The target was an ECF subfamily RNA polymerase sigma-24 subunit from Micromonosporaceae.

Target sequence: MARAPFSAARFEDLYRGCSQDLLGYALRRVDRPQDAADVVAETFLVAWRRIDEIPDDRARPWLFRVARNVMANQQRADRRRADLAERLRLELSQQTVVQPDVPASLRAAFATLTDADREVLRLVAWEGLSAEDLAVTLDCSVNAARIRLHRARRRLADALRPATTTP

Starting binder sequence: MSEIAEISIALAKVLGLEMQIFEALLKKLIENTKDDKLRELLKKQLERSKKKAEAYVKKELEKIKKNE

Predicted complex (target, then binder):
């Protein structure tokens, strides 16, 4: 087709730039590594079909949105299973692996956050998303993404503060 | 002292722990995965994730230094 050379080149750039990031994100959410590979493959099949709809400057967060949708469909079928990271934490706690120096109060504070708050913090830290990128990935307004990010950071900060001992 | 510094230290510590757990997961999966193609992808993911984690921690620590 007349557009095939530019579309193919754009698709190849997206795949090379994003496939490992998508794989890492999926690996943290699925039970088996082949399910993560399937999420990545399905995400790029969607991207090829919809190449003309992908925003030029927000393609990477758009791909994360697709991957989240693909994983949500799979995870509805597997809801009765613990996620892979939680199972691995249990296995590591049974070994003599040295834990990082993370105070109990910090672990407790992070645990008080919702799944959505932790997800927003992880997307910023690991995937490097800006508020504008978050808006695309979470399918919300930029203002809503900013509010969610600020809220997650504030809740962590509040959970770290002594409630009654400020001098 | 600076709320920005406290949040940066907390994020570096908690996300550092989660990254160590993820790296242990990848190493175990690499050892046990029978699919050679998937094993190579996991190896690439391990190296890429280590670089991203190091860069993130460095950036958070630099925020602390700028606020001192």
């Amino acid at each position: 087709m007349a557009r095939a050379p530019f579309s193919a080149a754009r698709f190849e750039d997206l795949y090379r730039g994003c496939s490992q990031d998508l794989l890492g994100y999926a690996l943290r959410r699925v039970d088996r590594p082949q399910d993560a590979a399937d999420v990545v493959a399905e995400t790029f099949l969607v991207a090829w079909r919809r190449i003309d709809e992908i925003p030029d400057d927000r393609a990477r967060p758009w791909l994360f949105r697709v991957a989240r949708n693909v994983m949500a469909n799979q995870q509805r079928a597997d809801r009765r299973r613990a996620d892979l990271a939680e199972r691995l934490r249990l296995e590591l706690s049974q070994q003599t692996v040295v834990q990082p120096d993370v105070p109990a109060s910090l672990r407790a504070a992070f645990a008080t956050l919702t799944d959505a708050d932790r997800e927003v913090l992880r997307l910023v830290a690991w995937e490097g998303l800006s508020a504008e990128d978050l808006a695309v990935t979470l399918d919300c307004s930029v203002n809503a993404a900013r509010i969610r990010l600020h809220r997650a950071r504030r809740r962590l900060a509040d959970a770290l503060r002594p409630a009654t001992t400020t001098p | 002292m600076s709320e920005i510094a406290e949040i940066s230290i907390a994020l570096a510590k908690v996300l550092g722990l989660e990254m160590q757990i993820f790296e242990a997961l990848l190493k175990k999966l690499i050892e046990n995965t029978k699919d050679d193609k998937l094993r190579e992808l996991l190896k690439k993911q391990l190296e890429r994730s280590k670089k991203k984690a190091e860069a993130y921690v460095k950036k958070e620590l630099e925020k602390i230094k700028k606020n001192e």

All structures and effects on binding described here came from computation, and none from experiment.

The first mutant, I7W+E18M, weakened the modelled interaction. In the starting binder's first helix, I7 lay against target R153 and A157, while E18 touched target F110 and W126 and formed a salt bridge with R122. The mutant could not be placed reliably, so its contacts were unknown. Crowding by tryptophan and loss of the charge pair were both plausible causes. The starting design remained the parent, the best design so far and the basis for further edits.

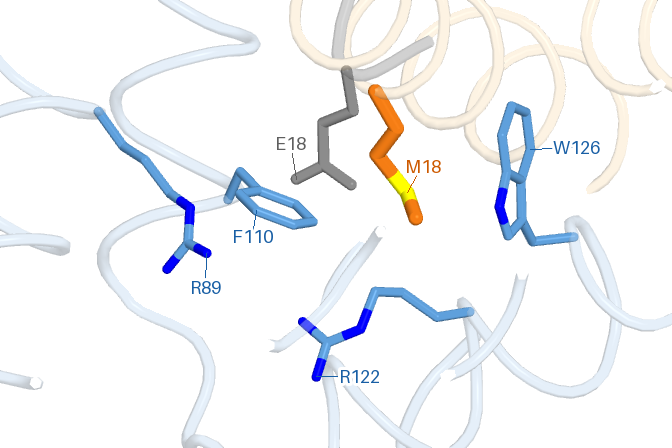
E18M among target R89, F110, R122 and W126, with the old side chain gray, the new one orange and target residues blue. In every panel, a dashed line is a polar contact in that particular model; some don't hold up in repeat predictions, and the text doesn't count them.

With V14A+F22G, the modelled interaction became far weaker. Binder V14 had rested against target L106 and F110, and binder F22 against target L27 and R28. Again no trustworthy arrangement emerged. Both edits removed nonpolar surface, and glycine may also have destabilized the helix, but their effects could not be separated.

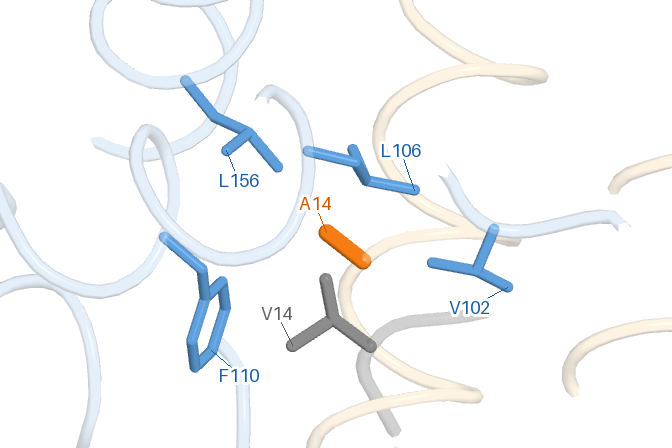
V14A beside target V102, L106, F110 and L156.

The single edit Q20F made the modelled interaction much stronger. On the binder's first helix, glutamine had touched target P100, whereas phenylalanine lay along V98, Q99 and P100 of that target loop. The ring probably offered valine and proline a better nonpolar partner than the amide had. Binder K13 also gained contact with target V102, and binder L15 with target F110. This mutant became the parent.

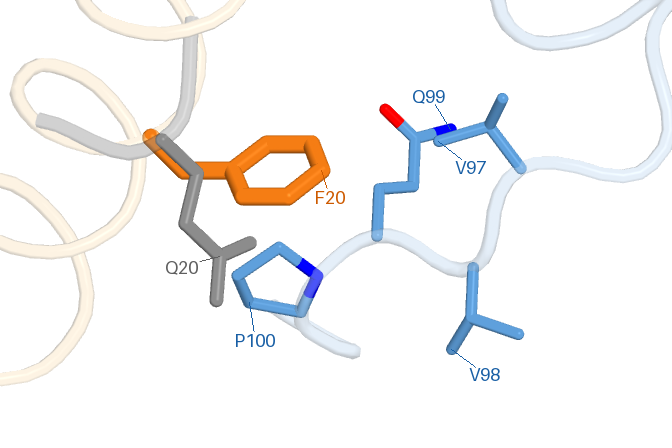
Q20F next to target V97, V98, Q99 and P100.

I7E+L17M was computed to be favorable. Binder E7 lay against target R153 and R154 and formed a salt bridge with R153, which isoleucine could not do. Binder M17 gave up leucine's contact with target P100, kept V102 and R107, and added L106 and F110. The binder shifted, and its E6 paired with target R161. Charge matching and methionine's flexible reach could each have helped, and both edits were carried forward.

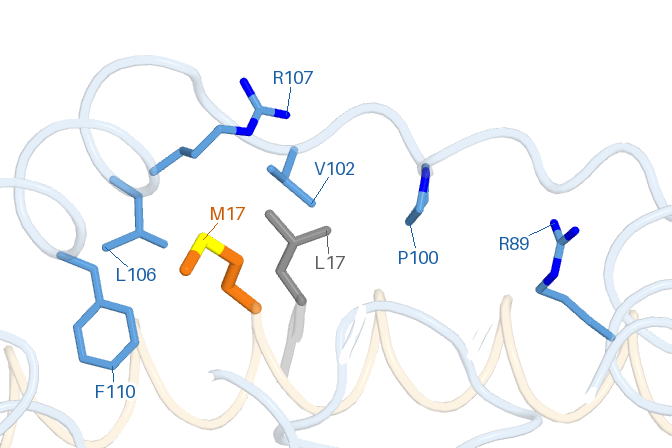
L17M amid target P100, V102, L106, R107 and F110.

M17L+M19D left the modelled interaction much weaker than the parent's. Restoring leucine at binder position 17 lost the contacts with target L106 and F110. Binder M19 had leaned on target W126, while D19 hydrogen-bonded to it and formed a salt bridge with target R28. The new polar bonds apparently did not repay the lost nonpolar contact or the cost of taking aspartate out of water.

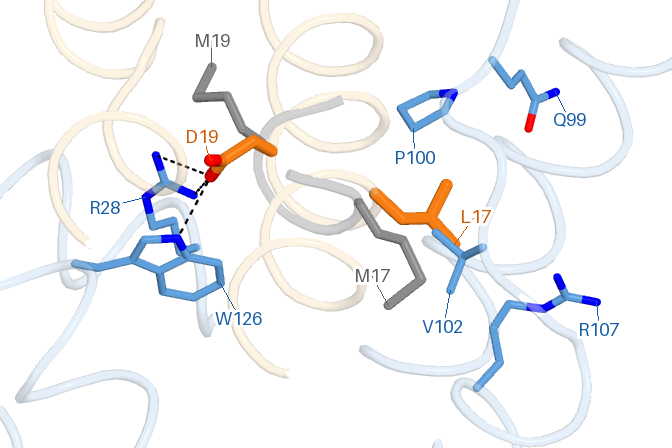
M17L+M19D near target R28, V102, R107 and W126, with the old binder overlaid on the new pose.

E7R+A10G was computed to be strongly unfavorable. Binder R7 left target R153 and R154 for A157, losing the salt bridge. Binder A10 had nestled among target L156, A157 and L160, but G10 only grazed target L106 and L160, and the binder moved. Charge repulsion, an unfilled space and a looser helix were all possible contributors.

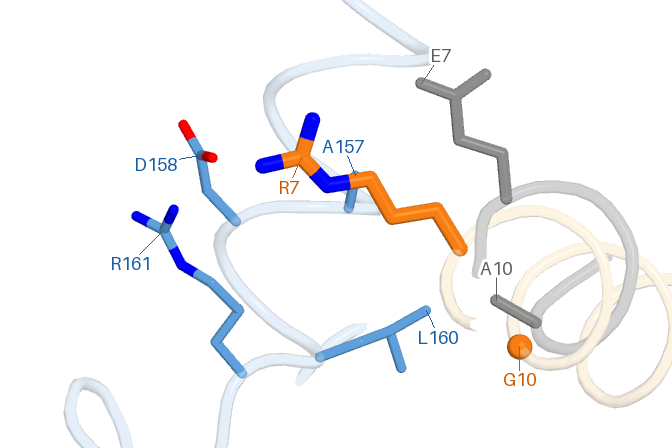
E7R+A10G by target A157, D158, L160 and R161, with the old binder superimposed on the new pose.

The modelled interaction also weakened sharply with L15A+A24L. Shortening binder L15 preserved its contact with target A125 but removed the one with W126. Binder position 24, previously without a steady partner, reached target L92 as leucine. Elsewhere, binder E7 lost its salt bridge and binder L11 parted from target L156. The added contacts seemed a poor exchange for these, although neither edit was tried alone.

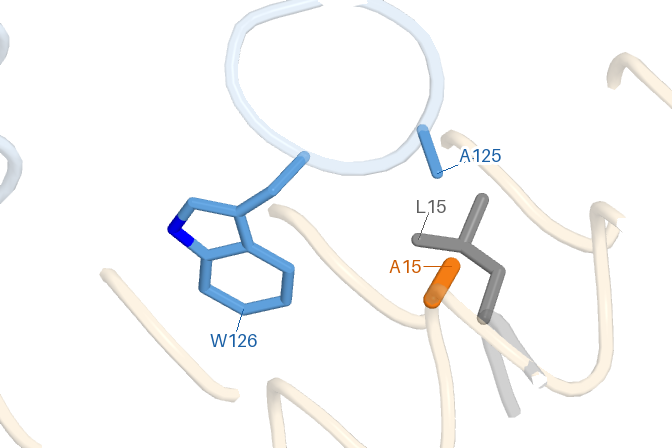
L15A alongside target A125 and W126.

For E3G+E7D, the computed effect was very unfavorable. Binder E3 had formed a salt bridge with target R154, and glycine made no lasting contact. Binder D7 kept its negative charge, yet lost target R153 and R154 and merely brushed A157. Aspartate, one methylene shorter than glutamate, may have lacked the reach, though the glycine could equally have been responsible.

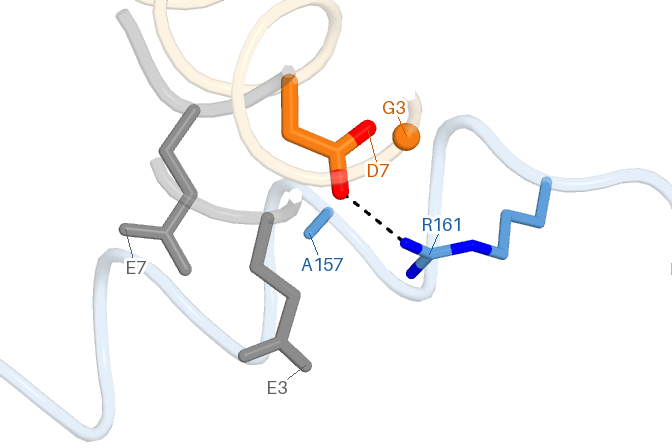
E3G+E7D near target A157 and R161, with the old binder laid over the new pose.

K44H, in the binder's second helix, left the modelled interaction essentially unchanged. Lysine and histidine both only skimmed target Q20, which suggested that little depended on this side chain. The parent was kept.

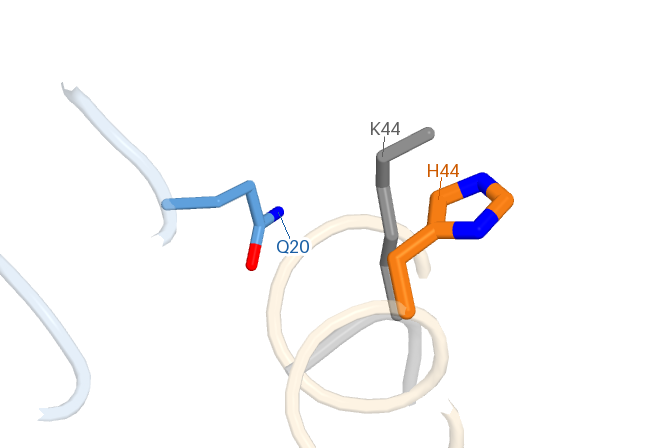
K44H beside target Q20.

The combination N32E+K44H was computed to be unfavorable. Binder position 32 had no steady target contact before or after, while binder H44 now settled against target Q20. The binder shifted, separating its A10 from target A157 and its M17 from target L106. Since K44H alone had been neutral, N32E or the pairing was implicated, but the contacts did not show how.

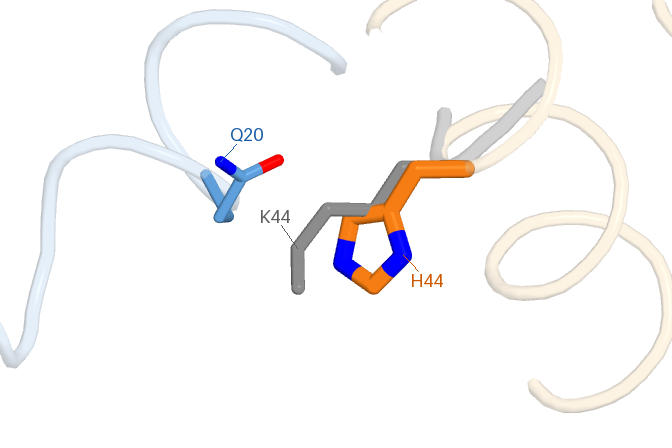
K44H and target Q20, with the old binder aligned to the new pose.

I21L+R48Y made no appreciable difference to the modelled interaction. Binder position 21 traded target P100 for L84, A85 and V102. On the second helix, binder Y48 stayed against target Q20 and replaced arginine's salt bridge to target D21 with a hydrogen bond. The exchanges may have been roughly even, or the edits may have offset each other. Neither was retained.

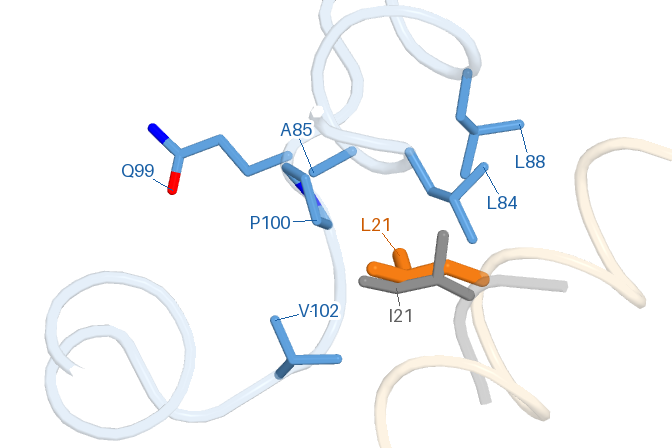
I21L among target L84, A85, L88, P100 and V102.

E7A+K44E produced a far weaker modelled interaction. Binder A7 touched only target A157, with no means of pairing with R153, and binder E44 rested on target Q20. As the binder shifted, its A10 lost target L156 and A157. Once more, replacing E7 accompanied a large setback, which pointed to a role for glutamate without isolating it.

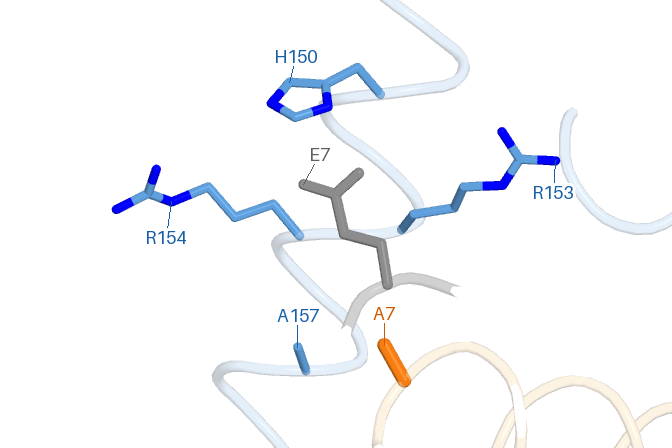
E7A facing target H150, R153, R154 and A157.

K52H+E60A, both in the second helix, was computed to be highly unfavorable. Binder K52 had paired with target D21, despite lying near the like charge of target R60. H52 instead touched target W126 and hydrogen-bonded to the backbone of A125 and W126. Binder A60 lost glutamate's salt bridge to target R153, and in the shifted complex binder E7 lost its own. The new hydrogen bonds probably could not replace these charge pairs.

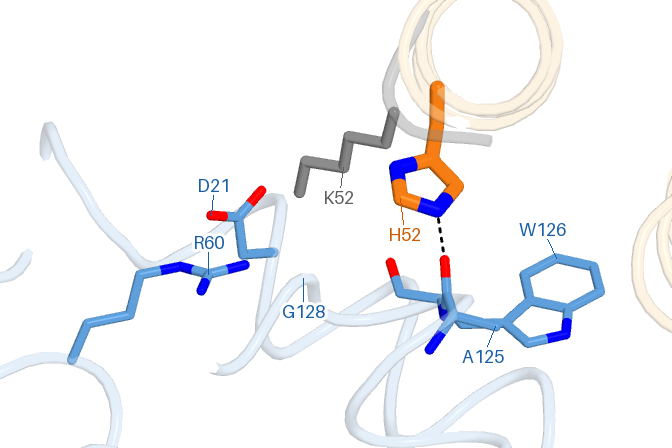
K52H with target D21, R60, A125 and W126.

K28Q+Y56F strengthened the modelled interaction. Binder K28 had hardly reached target T96 and Q95, whereas Q28 lay against V97 and V98 in that loop and hydrogen-bonded to the V98 backbone. Binder F56 kept tyrosine's contacts with target V124 and A125. The amide may have secured the loop, and dropping the hydroxyl may have suited the nonpolar patch. Both edits passed into the new parent.

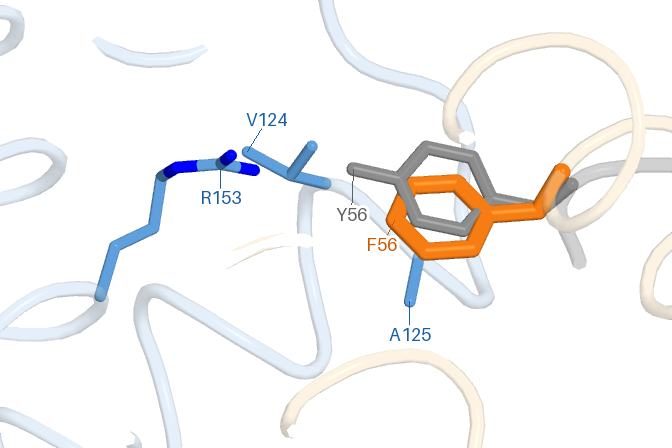
Y56F close to target V124, A125 and R153.

Against this parent, E7K+E18M was computed to be unfavorable. Binder K7 still touched target R153 and R154, and binder M18 still touched target F110, R122 and W126. However, the salt bridges to target R153 and R122 disappeared, as did the hydrogen bond to W126. Because the neighbors stayed the same, lost polar pairing was a likelier cause than poor shape.

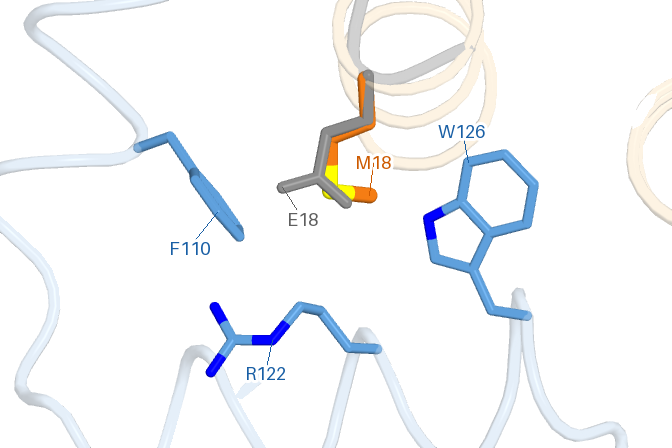
E18M beside target F110, R122 and W126.

The modelled interaction held about level with F20K+Q45N. Binder F20 had contacted target P100 and V102, while K20 kept V102 and hydrogen-bonded to the backbone of target D101. Binder N45 preserved glutamine's hydrogen bonding to target Q20 but lost target G24. A ring at binder position 20 thus seemed only one way to engage the loop. The parent stayed in place.

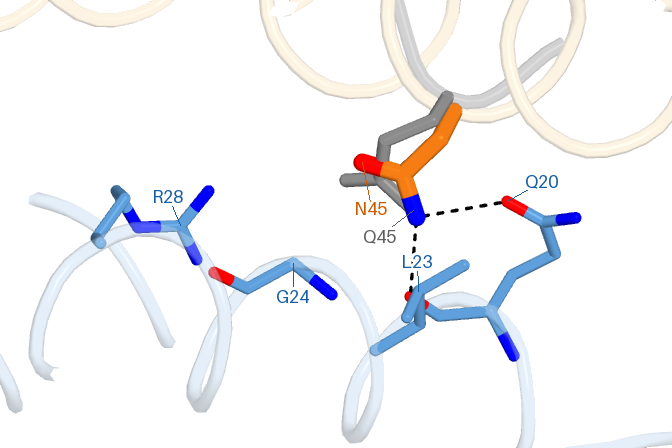
Q45N near target Q20, L23, G24 and R28.

E3K+S8R was computed to be roughly neutral and was not carried forward. Binder position 3 had no steady partner in either this parent or the mutant. Binder S8 had hydrogen-bonded to target R153, whereas R8 put a positive charge beside it, and binder E7 lost its salt bridge. Binder L11 gained target A125, but the contacts did not clearly explain why these losses were tolerated.

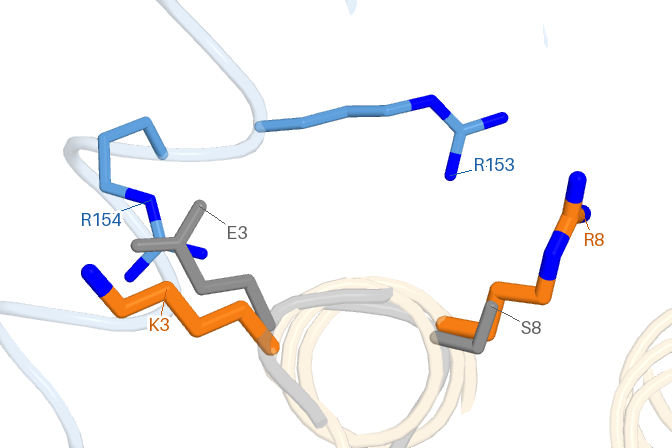
E3K+S8R with target R153 and R154.

With I21Y+S49A, the modelled interaction was neither clearly stronger nor weaker. Binder I21 had sat against target P100 and V102, while tyrosine made only glancing contacts there. Binder S49 had lightly touched target R28 and W126, and alanine still grazed W126. Neither position appeared demanding, and the edits were not adopted.

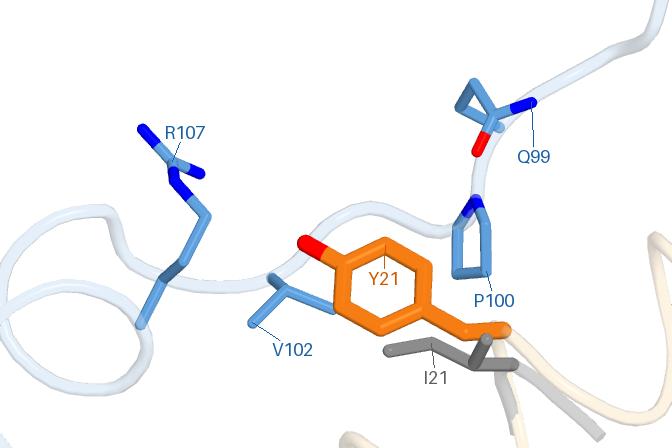
I21Y alongside target Q99, P100, V102 and R107.

The best design overall carried I7E+L17M+Q20F+K28Q+Y56F. Its interface was predicted with confidence, and its modelled interaction was far stronger than that of the starting binder.

Final binder sequence: MSEIAEESIALAKVLGMEMFIFEALLKQLIENTKDDKLRELLKKQLERSKKKAEAFVKKELEKIKKNE

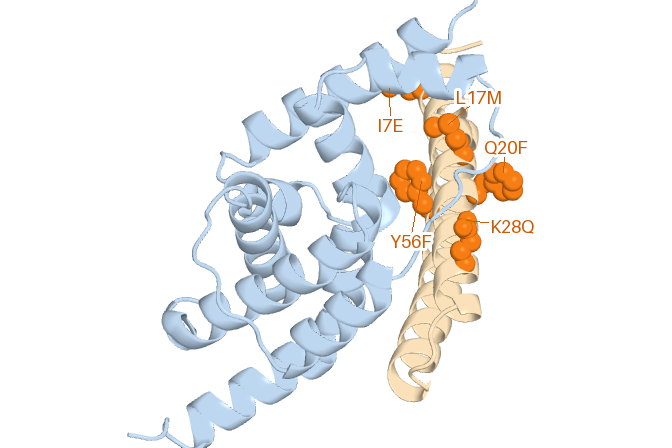
The whole final complex, with the target pale blue, the binder pale orange and side chains that differ from the start as orange spheres.

Taken together, the predictions favored a nonpolar face on the binder's first helix. Small A10, with L11, V14 and M17, covered the surface formed by target L106, F110, L121, L156 and L160. Binder L15 and M19 met target W126, binder F22 met target L27 and R28, and binder F56 extended the patch from the second helix to target V124 and A125. Along the target loop from V97 to V102, the favored design used an amide at binder position 28 and phenylalanine at 20. The latter gave the only gain traced to a single edit, although lysine there was tolerated alongside Q45N.

Around this face, the predictions favored complementary charges: glutamate at binder positions 7 and 60 for target R153, glutamate at 18 for target R122, and lysine at 52 for target D21. Every mutant that replaced E7 fared worse, though each had another edit, and its salt bridge was once lost without penalty. Binder positions 21, 48 and 49 appeared more permissive. With the caution that most edits came in pairs, the predictions argued against shrinking the nonpolar face, putting glycine in the first helix, placing aspartate at binder position 19, and removing or reversing the charges at 7, 18, 52 and 60.